# An antibody Fv against a LytTR-type domain

How does an antibody grip a surface that mixes greasy side chains, exposed backbone and positive charge? The first needs close packing, the second aligned hydrogen bonds, and the third suitably placed acids. This is the problem posed by the HTH LytTR-type domain-containing protein of Anditalea andensis. All structures and binding outcomes here are computed, not measured.

Target sequence: MKDYIQLYLKERKIITYLTMKRIEEILPANEFMRVSRSYIIRKSAIKSINGNMLETTVGEEVMIGGTYTEAIRNEINEWLR

Starting Fv: VH: QVQLVQSGAEVKKPGSSVKVSCKASGGTFSDFAISWVRQAPGQGLEWMGWIDPGNGKTNYAQKFQGRVIITADESSNTAYMELNSLKSEDTAVYYCAKMSNLIYYRGGIIKWDRSRIWGQGTMVTVSS VL: DIVLTQTPLSLPVSLGDQASISCRSSQSIDDDDDDYAVHWYLQKPGQSPKLLIYKADERYSGVPDRFSGSGSGTDFTLKISRVEAEDLGVYFCSQIGEELYQTFGAGTKLELK

Structure prediction before any mutation:
């Protein structure tokens, strides 16, 4: 639990004393993107986005929060270039 | 689904100690923090502290520092709150609650668990 | 420490009334996505508190849509559009900060006139 960056490289459950906002600030912004109040996604794990539904490369689906939609679409548009 | 069941009511004399238990079921005990909150009759809620059962780490409210000991036993899925040097002002219902900020990392997804589950409460009466 | 001040402390109503309860924090709660935002609980007589609203405005599972929360910064509000008998009890606002430190408002008793 002391080095969140190292822990995020491996599948784990972690009890944290930090908020999602603080965790978002610690994570590398070039590698991670917050997509809802409850989810941060590693960008390389995104397979597709269809409407407000994000699908990961392992087949999991995550709903994008309404306040996050524009920022995510701007980010994805840069990737598709 | 997590459920928390607490030990029964206790009557104590001033100067003694009380140890309240909180047994968890319906989840993995080491995956969430257990918080302790008390409520004096007719009064509001007062946070006492929490424990991470997986590693034994605790954090205590300053008011209770030095008087409260929160522990956990993974083999029995039970958390305990012990309050020492009891006074009449410690008469209250004592609650345990799941109050975790659990991060779940899997497949490139970081997920926050925000479930909030309370035990039924334990009345502790301190009388002379 | 953050102090949460609830108003009113007692709120007499008739069934079917709209009710509004305020919770004010002594410091601005950083809630860019409401991680520190106010949560609302209902405690019915003889029961433990039950979560109604988390993150200021998200209803917890099973909570009827007549409950709504709003607010940010220092000012938070819980509204009940049509009070029903099962809504009577004491409402608490709460906040969880760094290191899982918790604070609670003093409570608002919703009771029949």

Binder residues are labelled HC (heavy chain) or LC (light chain), and all others belong to the target. Numbering runs sequentially along each chain, without an antibody numbering scheme.

At the start, HC CDR3 makes backbone hydrogen bonds along two target stretches, from Arg12 to Thr16 and from Ser38 to Arg42. Acidic LC residues meet Lys21, Arg34 and Arg37. Each mutant is built from and compared with the reference, the best design so far, which is initially this Fv.

## HC CDR3 and the LC contact with Arg37

What follows from changing HC asparagine 101 to arginine and LC aspartate 57 to alanine? Predicted binding is weaker. In the reference, HC Asn101 pairs its backbone with Thr16, and LC Asp57 forms a salt bridge with Arg37. Adding a positive charge and removing a negative one may both suit this basic surface poorly, but the mutant has no reliable pose to confirm it.

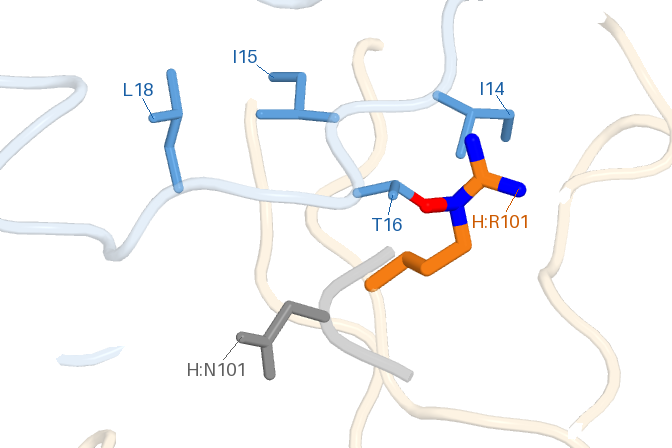
HC asparagine 101 to arginine near Ile14, Ile15, Thr16 and Leu18, with the old side chain gray, the new one orange and target residues blue. These views use one predicted model apiece and draw its polar contacts as dashes; the text goes by what most predictions agree on, which may be fewer bonds.

What if the only mutation is LC aspartate 57 to glutamate? This also weakens predicted binding, and the placement of the Fv is uncertain. The charge is unchanged, so the extra methylene may misplace the carboxylate that meets Arg37.

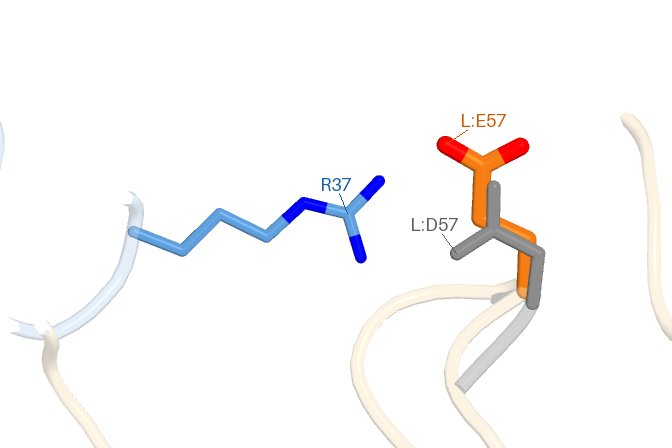
LC aspartate 57 to glutamate beside Arg37, with the mutant laid onto the reference pose.

How does HC glycine 108 to phenylalanine fare alongside HC lysine 111 to leucine? The pair gives weaker predicted binding. In the reference, HC Gly108 bonds to the Arg42 backbone and HC Lys111 lies against Tyr39. A bulky ring could disturb the backbone pairing, though without a dependable pose neither mutation can be singled out.

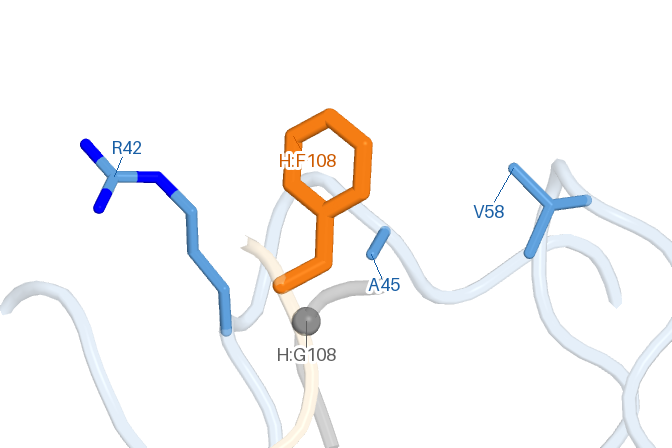
HC glycine 108 to phenylalanine near Arg42, Ala45 and Val58.

What about HC leucine 102 to proline with HC glycine 108 to asparagine? Predicted binding is much stronger, and this mutant becomes the reference. HC Leu102 lay against Lys13 and Ile15, whereas the proline meets Tyr17 and Ile23 in a shifted pose. HC Asn108 keeps the Arg42 backbone bond and adds contact with Ala45. HC Ile103 loses its hold on Ile14, Thr16 and Ile23, while HC Tyr104 reaches Ile5 and Leu9. Both mutations restrict backbone freedom and may steady the loop, but their shares cannot be separated.

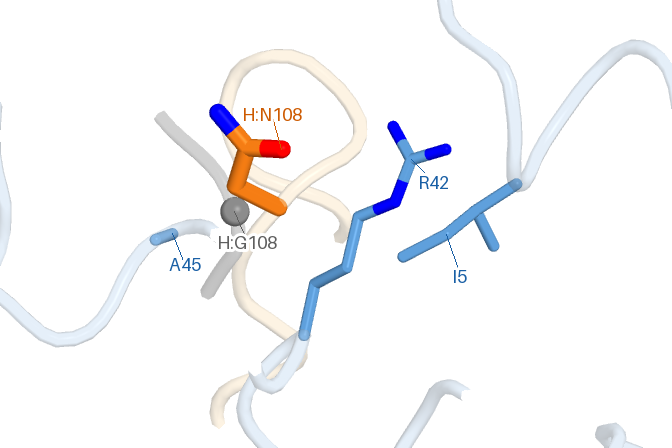
HC glycine 108 to asparagine near Ile5, Arg42 and Ala45.

## The CDR3 loops and their flanks

Take HC glycine 54 to methionine together with LC aspartate 34 to glutamate: what results? The mutant's predicted binding is much weaker. Position 54 has no lasting target contact as either residue. The longer LC acid trades a salt bridge with Arg34 for one with Arg37, and the pose moves. These contacts do not readily explain so large a loss.

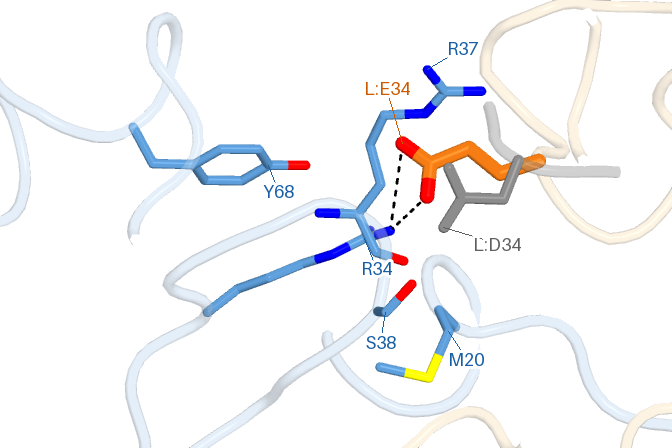
LC aspartate 34 to glutamate near Met20, Arg34, Arg37 and Ser38.

What is the effect of HC arginine 114 to proline plus LC leucine 100 to isoleucine? Much weaker binding is predicted, with no trustworthy pose. HC Arg114 hydrogen-bonds to Ser38 in the reference, and LC Leu100 rests on Tyr17. Proline cannot donate a hydrogen bond and may bend the loop, while isoleucine branches closer to the backbone and may fit the ring differently.

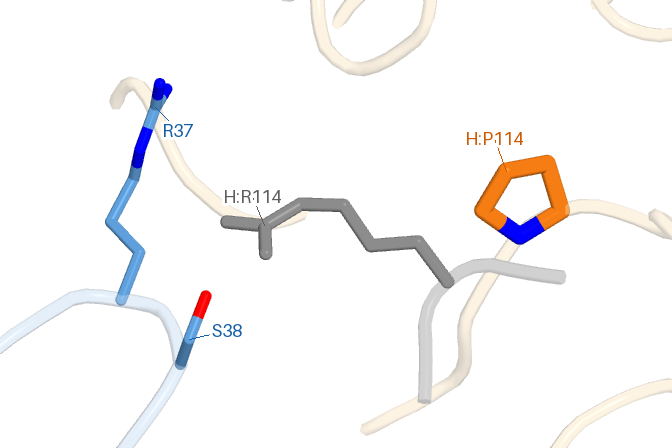
HC arginine 114 to proline near Arg37 and Ser38, with the mutant laid onto the reference pose.

Suppose HC proline 102 to leucine accompanies HC isoleucine 109 to phenylalanine: how does binding respond? It is predicted to be much weaker, and the pose is unresolved. The reversion removes the proline that meets Tyr17 and Ile23. HC Ile109 nestles among Tyr39, Ile41, Thr56 and Glu60, where a broad, flat ring may not fit. Either mutation could contribute.

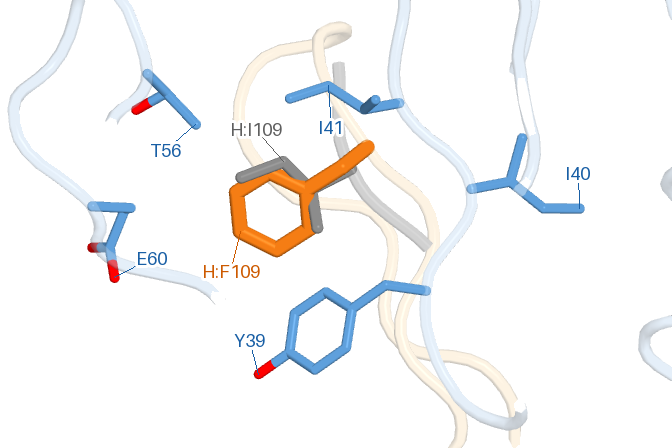
HC isoleucine 109 to phenylalanine among Tyr39, Ile40, Ile41, Thr56 and Glu60.

How do HC glycine 107 to leucine and LC lysine 55 to tyrosine perform together? Predicted binding turns out much weaker. The glycine's backbone bond to Asp3 disappears, and the leucine only grazes Leu9, Lys10, Phe32 and Arg42. LC Lys55 lay against Arg37 despite their like charges, but the tyrosine hardly reaches it. As the pose shifts, HC Asp31 gains a salt bridge to Lys13, while HC Tyr104 and HC Ile110 leave Ile5. The new bulk seems to buy little packing.

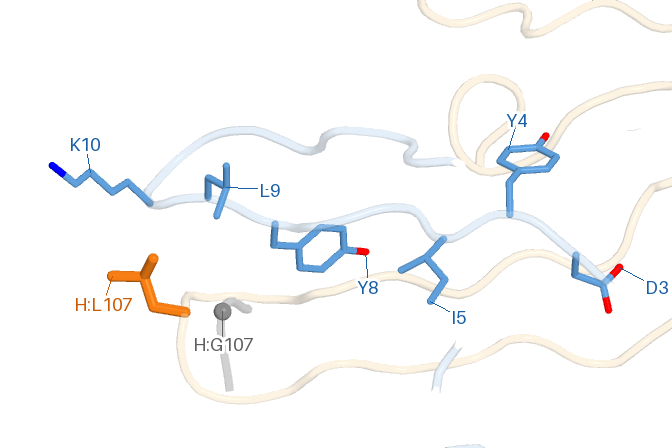
HC glycine 107 to leucine near Asp3, Ile5, Leu9 and Lys10.

What does HC glycine 54 to tyrosine do alone? It makes predicted binding much weaker. The glycine has no steady contact, and the ring merely brushes Lys10. Since the methionine mutant also fares badly, this part of HC CDR2 may need a backbone shape that glycine adopts most easily.

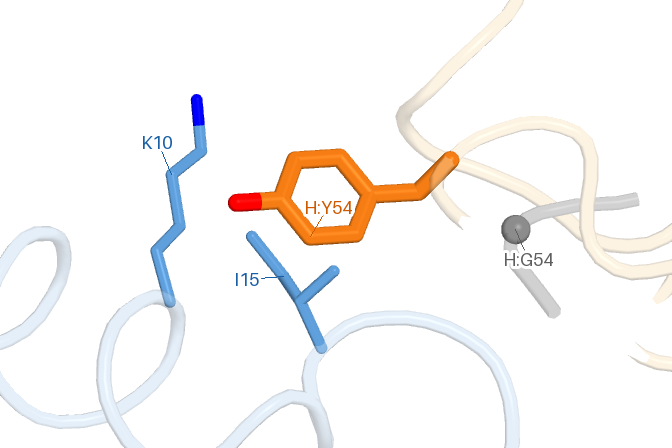
HC glycine 54 to tyrosine near Lys10 and Ile15.

And HC aspartate 31 to leucine? Here too, predicted binding is much weaker, and no convincing pose emerges. The aspartate only skims Tyr17 in the reference, so direct contact does not explain the result. A negative, water-friendly group may be useful near this basic target.

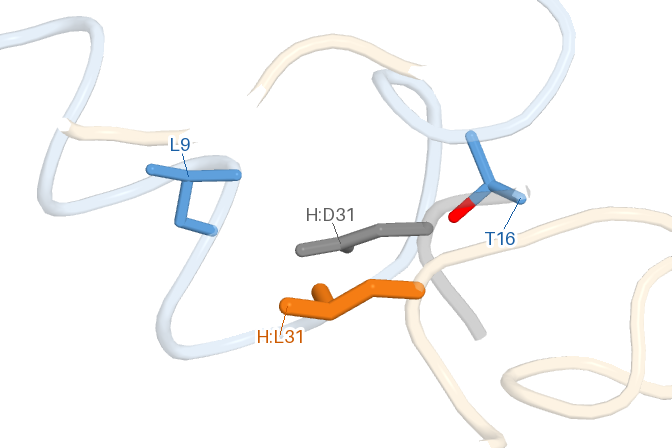
HC aspartate 31 to leucine near Leu9 and Thr16.

## The tip and sides of HC CDR3

What comes of HC arginine 106 to serine with HC glycine 107 to proline? Predicted binding is stronger, so both mutations pass into a new reference. The arginine made only glancing contact with Asp3 and Val58, whereas the serine hydrogen-bonds to Glu60. The proline gives up the backbone bond to Asp3 and leans on Lys2. In the adjusted pose, HC Asn101 packs against Thr16 and HC Pro102 against Ile15, although HC Ile109 leaves Thr56. A compact, stiffer tip may explain the gain, which belongs to the pair.

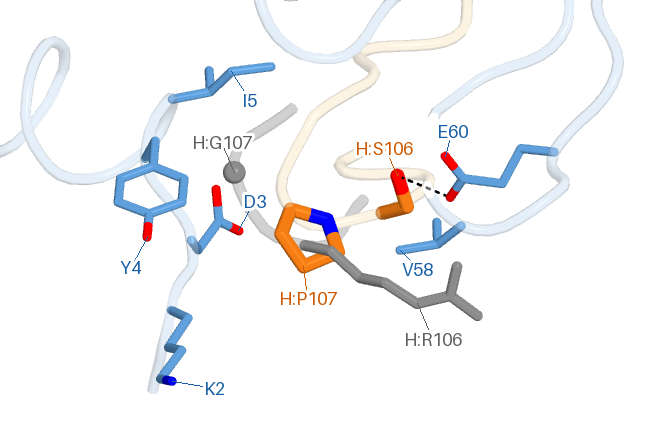
HC arginine 106 to serine and HC glycine 107 to proline near Lys2, Asp3, Val58 and Glu60.

Where do HC tyrosine 104 to methionine and HC arginine 114 to tyrosine lead? Predicted binding is essentially unchanged, and the reference stays. HC Tyr104 touches Ile5, Gln6 and Ile15 and bonds to the Arg12 backbone; methionine keeps Ile5 and finds Tyr8. At HC position 114, tyrosine removes a positive charge near Arg37 but makes no lasting contact. The changes may offset each other, or both may matter little.

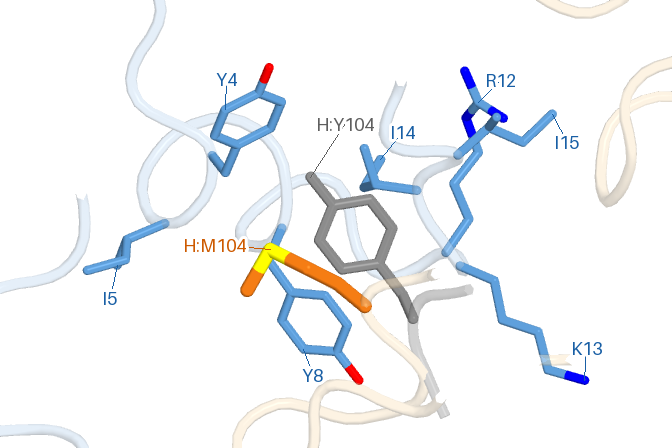
HC tyrosine 104 to methionine near Ile5, Tyr8, Arg12 and Ile15.

How does the design respond to HC asparagine 108 to methionine and LC lysine 55 to glutamate? Its predicted binding is weaker. Methionine retains the backbone pairing with Arg42 and the packing against Arg42 and Ala45, but loses the asparagine's additional hydrogen bond to Arg42. The glutamate looks complementary to Arg37 yet scarcely touches it. The pose also moves, breaking the bond from HC Asp52 to Thr16. An opposite charge apparently offers little unless it is well placed.

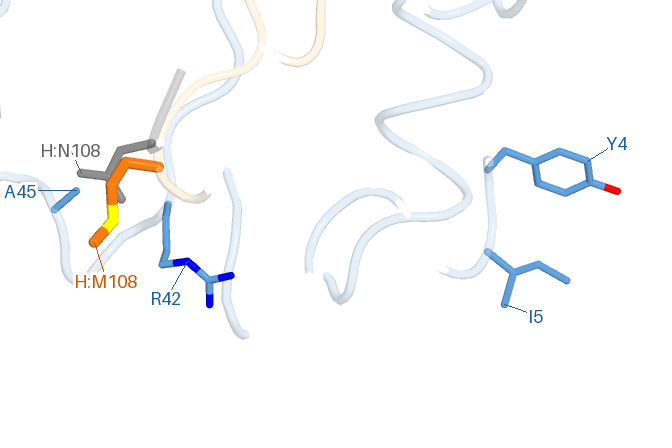
HC asparagine 108 to methionine near Tyr4, Ile5, Arg42 and Ala45.

What happens with HC proline 102 to leucine and LC aspartate 32 to glutamate? Weaker binding is predicted. The longer acid forms a salt bridge to Lys21, where aspartate had no steady contact. However, the proline touches Ile15, Met20 and Ile23, and leucine keeps only Ile23, while HC Asn101 comes away from Thr16. Lost packing plausibly outweighs the new charge pair.

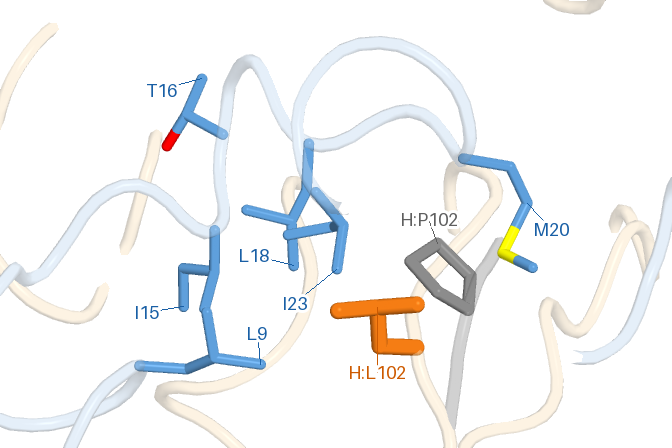
HC proline 102 to leucine among Ile15, Thr16, Leu18, Met20 and Ile23.

## Around Thr16 and Glu60

What does HC aspartate 52 to serine change? It gives stronger predicted binding and becomes the reference. Serine preserves the hydrogen bond to Thr16, and nearby HC Asn55 now settles against Ile14. A small neutral hydroxyl probably makes this bond at a lower cost than a carboxylate, which is hard to strip of water.

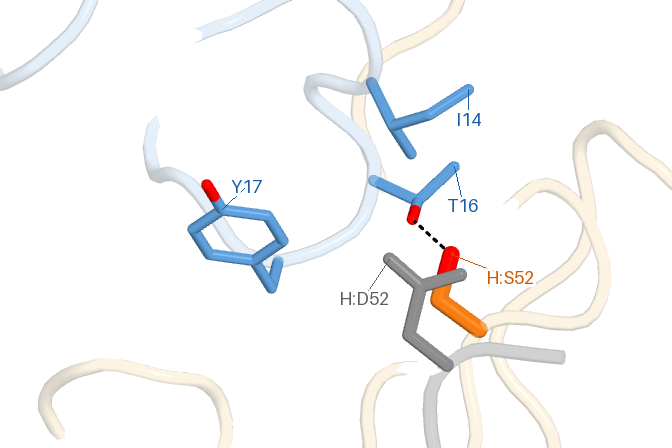
HC aspartate 52 to serine beside Ile14, Thr16 and Tyr17.

How does HC isoleucine 109 to arginine compare? Predicted binding is much weaker, and the complex has no credible pose. The isoleucine packs against Tyr39, Ile41 and Glu60. Arginine could in principle pair with that glutamate, but it brings length and charge to a largely greasy patch. Together with the phenylalanine mutant, this suggests a preference for a compact aliphatic side chain.

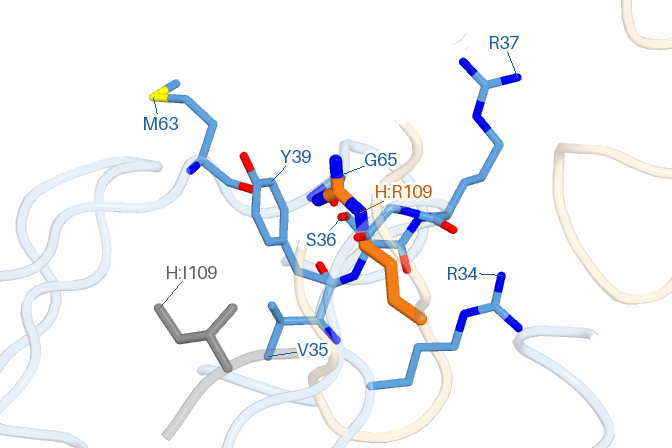
HC isoleucine 109 to arginine near Arg37, Ser38, Tyr39 and Met63, with the mutant laid onto the reference pose.

What is the outcome of HC asparagine 101 to glutamine? The mutation weakens predicted binding. Asparagine sits against Thr16, whereas the longer amide makes only marginal contact. HC Asn55 also leaves Ile14, and new bonds from LC Lys55 to the Arg37 backbone do not compensate. The position seems to favor a short side chain, consistent with the earlier arginine mutant.

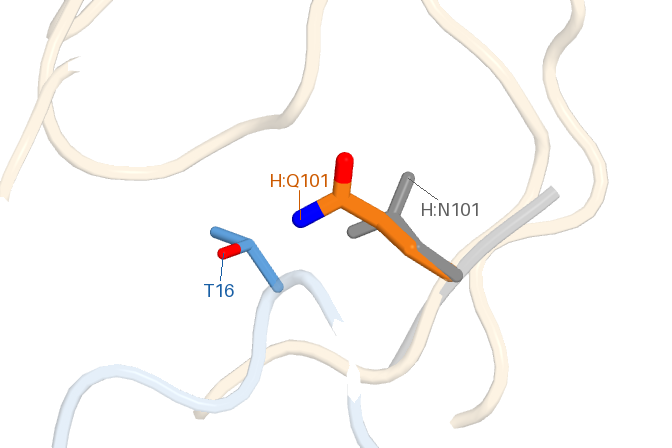
HC asparagine 101 to glutamine beside Thr16.

What about HC serine 106 to tyrosine? Predicted binding comes out weaker. The ring lies against Arg12, abandoning the hydrogen bond to Glu60. HC Pro107 gains a bond to Arg42, but HC Ser52 loses Thr16, HC Asn55 loses Ile14 and HC Tyr104 loses Ile15. A large residue at the tip appears to loosen contacts elsewhere.

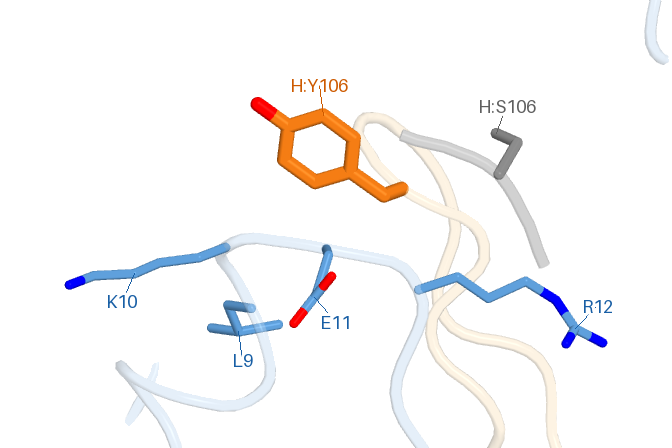
HC serine 106 to tyrosine near Leu9, Lys10, Glu11 and Arg12, with the reference binder laid onto the mutant's pose.

## The whole interface

The best design overall carries HC Ser52, Pro102, Ser106, Pro107 and Asn108, with the LC unchanged. Its predicted binding is much stronger than that of the starting Fv, and its interface is modelled with confidence.

Final Fv: VH: QVQLVQSGAEVKKPGSSVKVSCKASGGTFSDFAISWVRQAPGQGLEWMGWISPGNGKTNYAQKFQGRVIITADESSNTAYMELNSLKSEDTAVYYCAKMSNPIYYSPNIIKWDRSRIWGQGTMVTVSS VL: DIVLTQTPLSLPVSLGDQASISCRSSQSIDDDDDDYAVHWYLQKPGQSPKLLIYKADERYSGVPDRFSGSGSGTDFTLKISRVEAEDLGVYFCSQIGEELYQTFGAGTKLELK

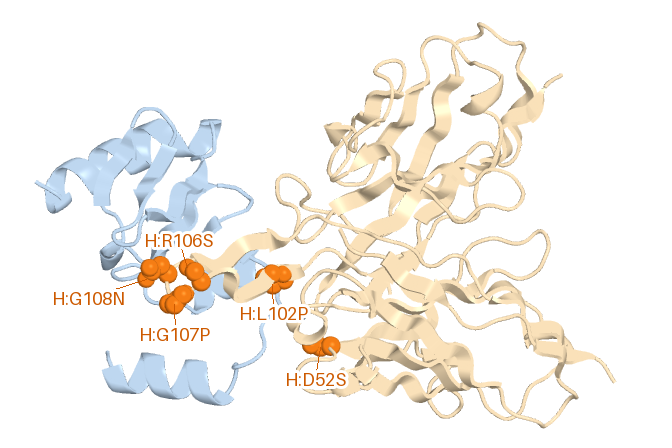
The final complex, with the target pale blue, the binder pale orange and side chains that differ from the start as orange spheres.

The predictions favor an HC CDR3 whose Asn108, Ile110 and Trp112 pair their backbones with target Arg42, Ile40 and Ser38. Hydrophobic packing surrounds this pairing: HC Ile109 covers Tyr39 and Ile41, HC Pro102 and HC Ile110 meet Ile15 and Ile23, and HC Trp112 rests on Met20. Short polar side chains suit Thr16, through HC Ser52 and HC Asn101, and Glu60, through HC Ser106. At the rim, LC Asp33 and LC Glu58 answer Arg34 and Arg37, while HC Trp50 and LC Leu100 contact Tyr17.

The predictions also favor keeping HC Gly54 and HC Asp31, despite their scant direct contact. They argue against bulky residues at the HC CDR3 tip, arginine at HC position 109, and lengthening acids or amides that already reach their partners.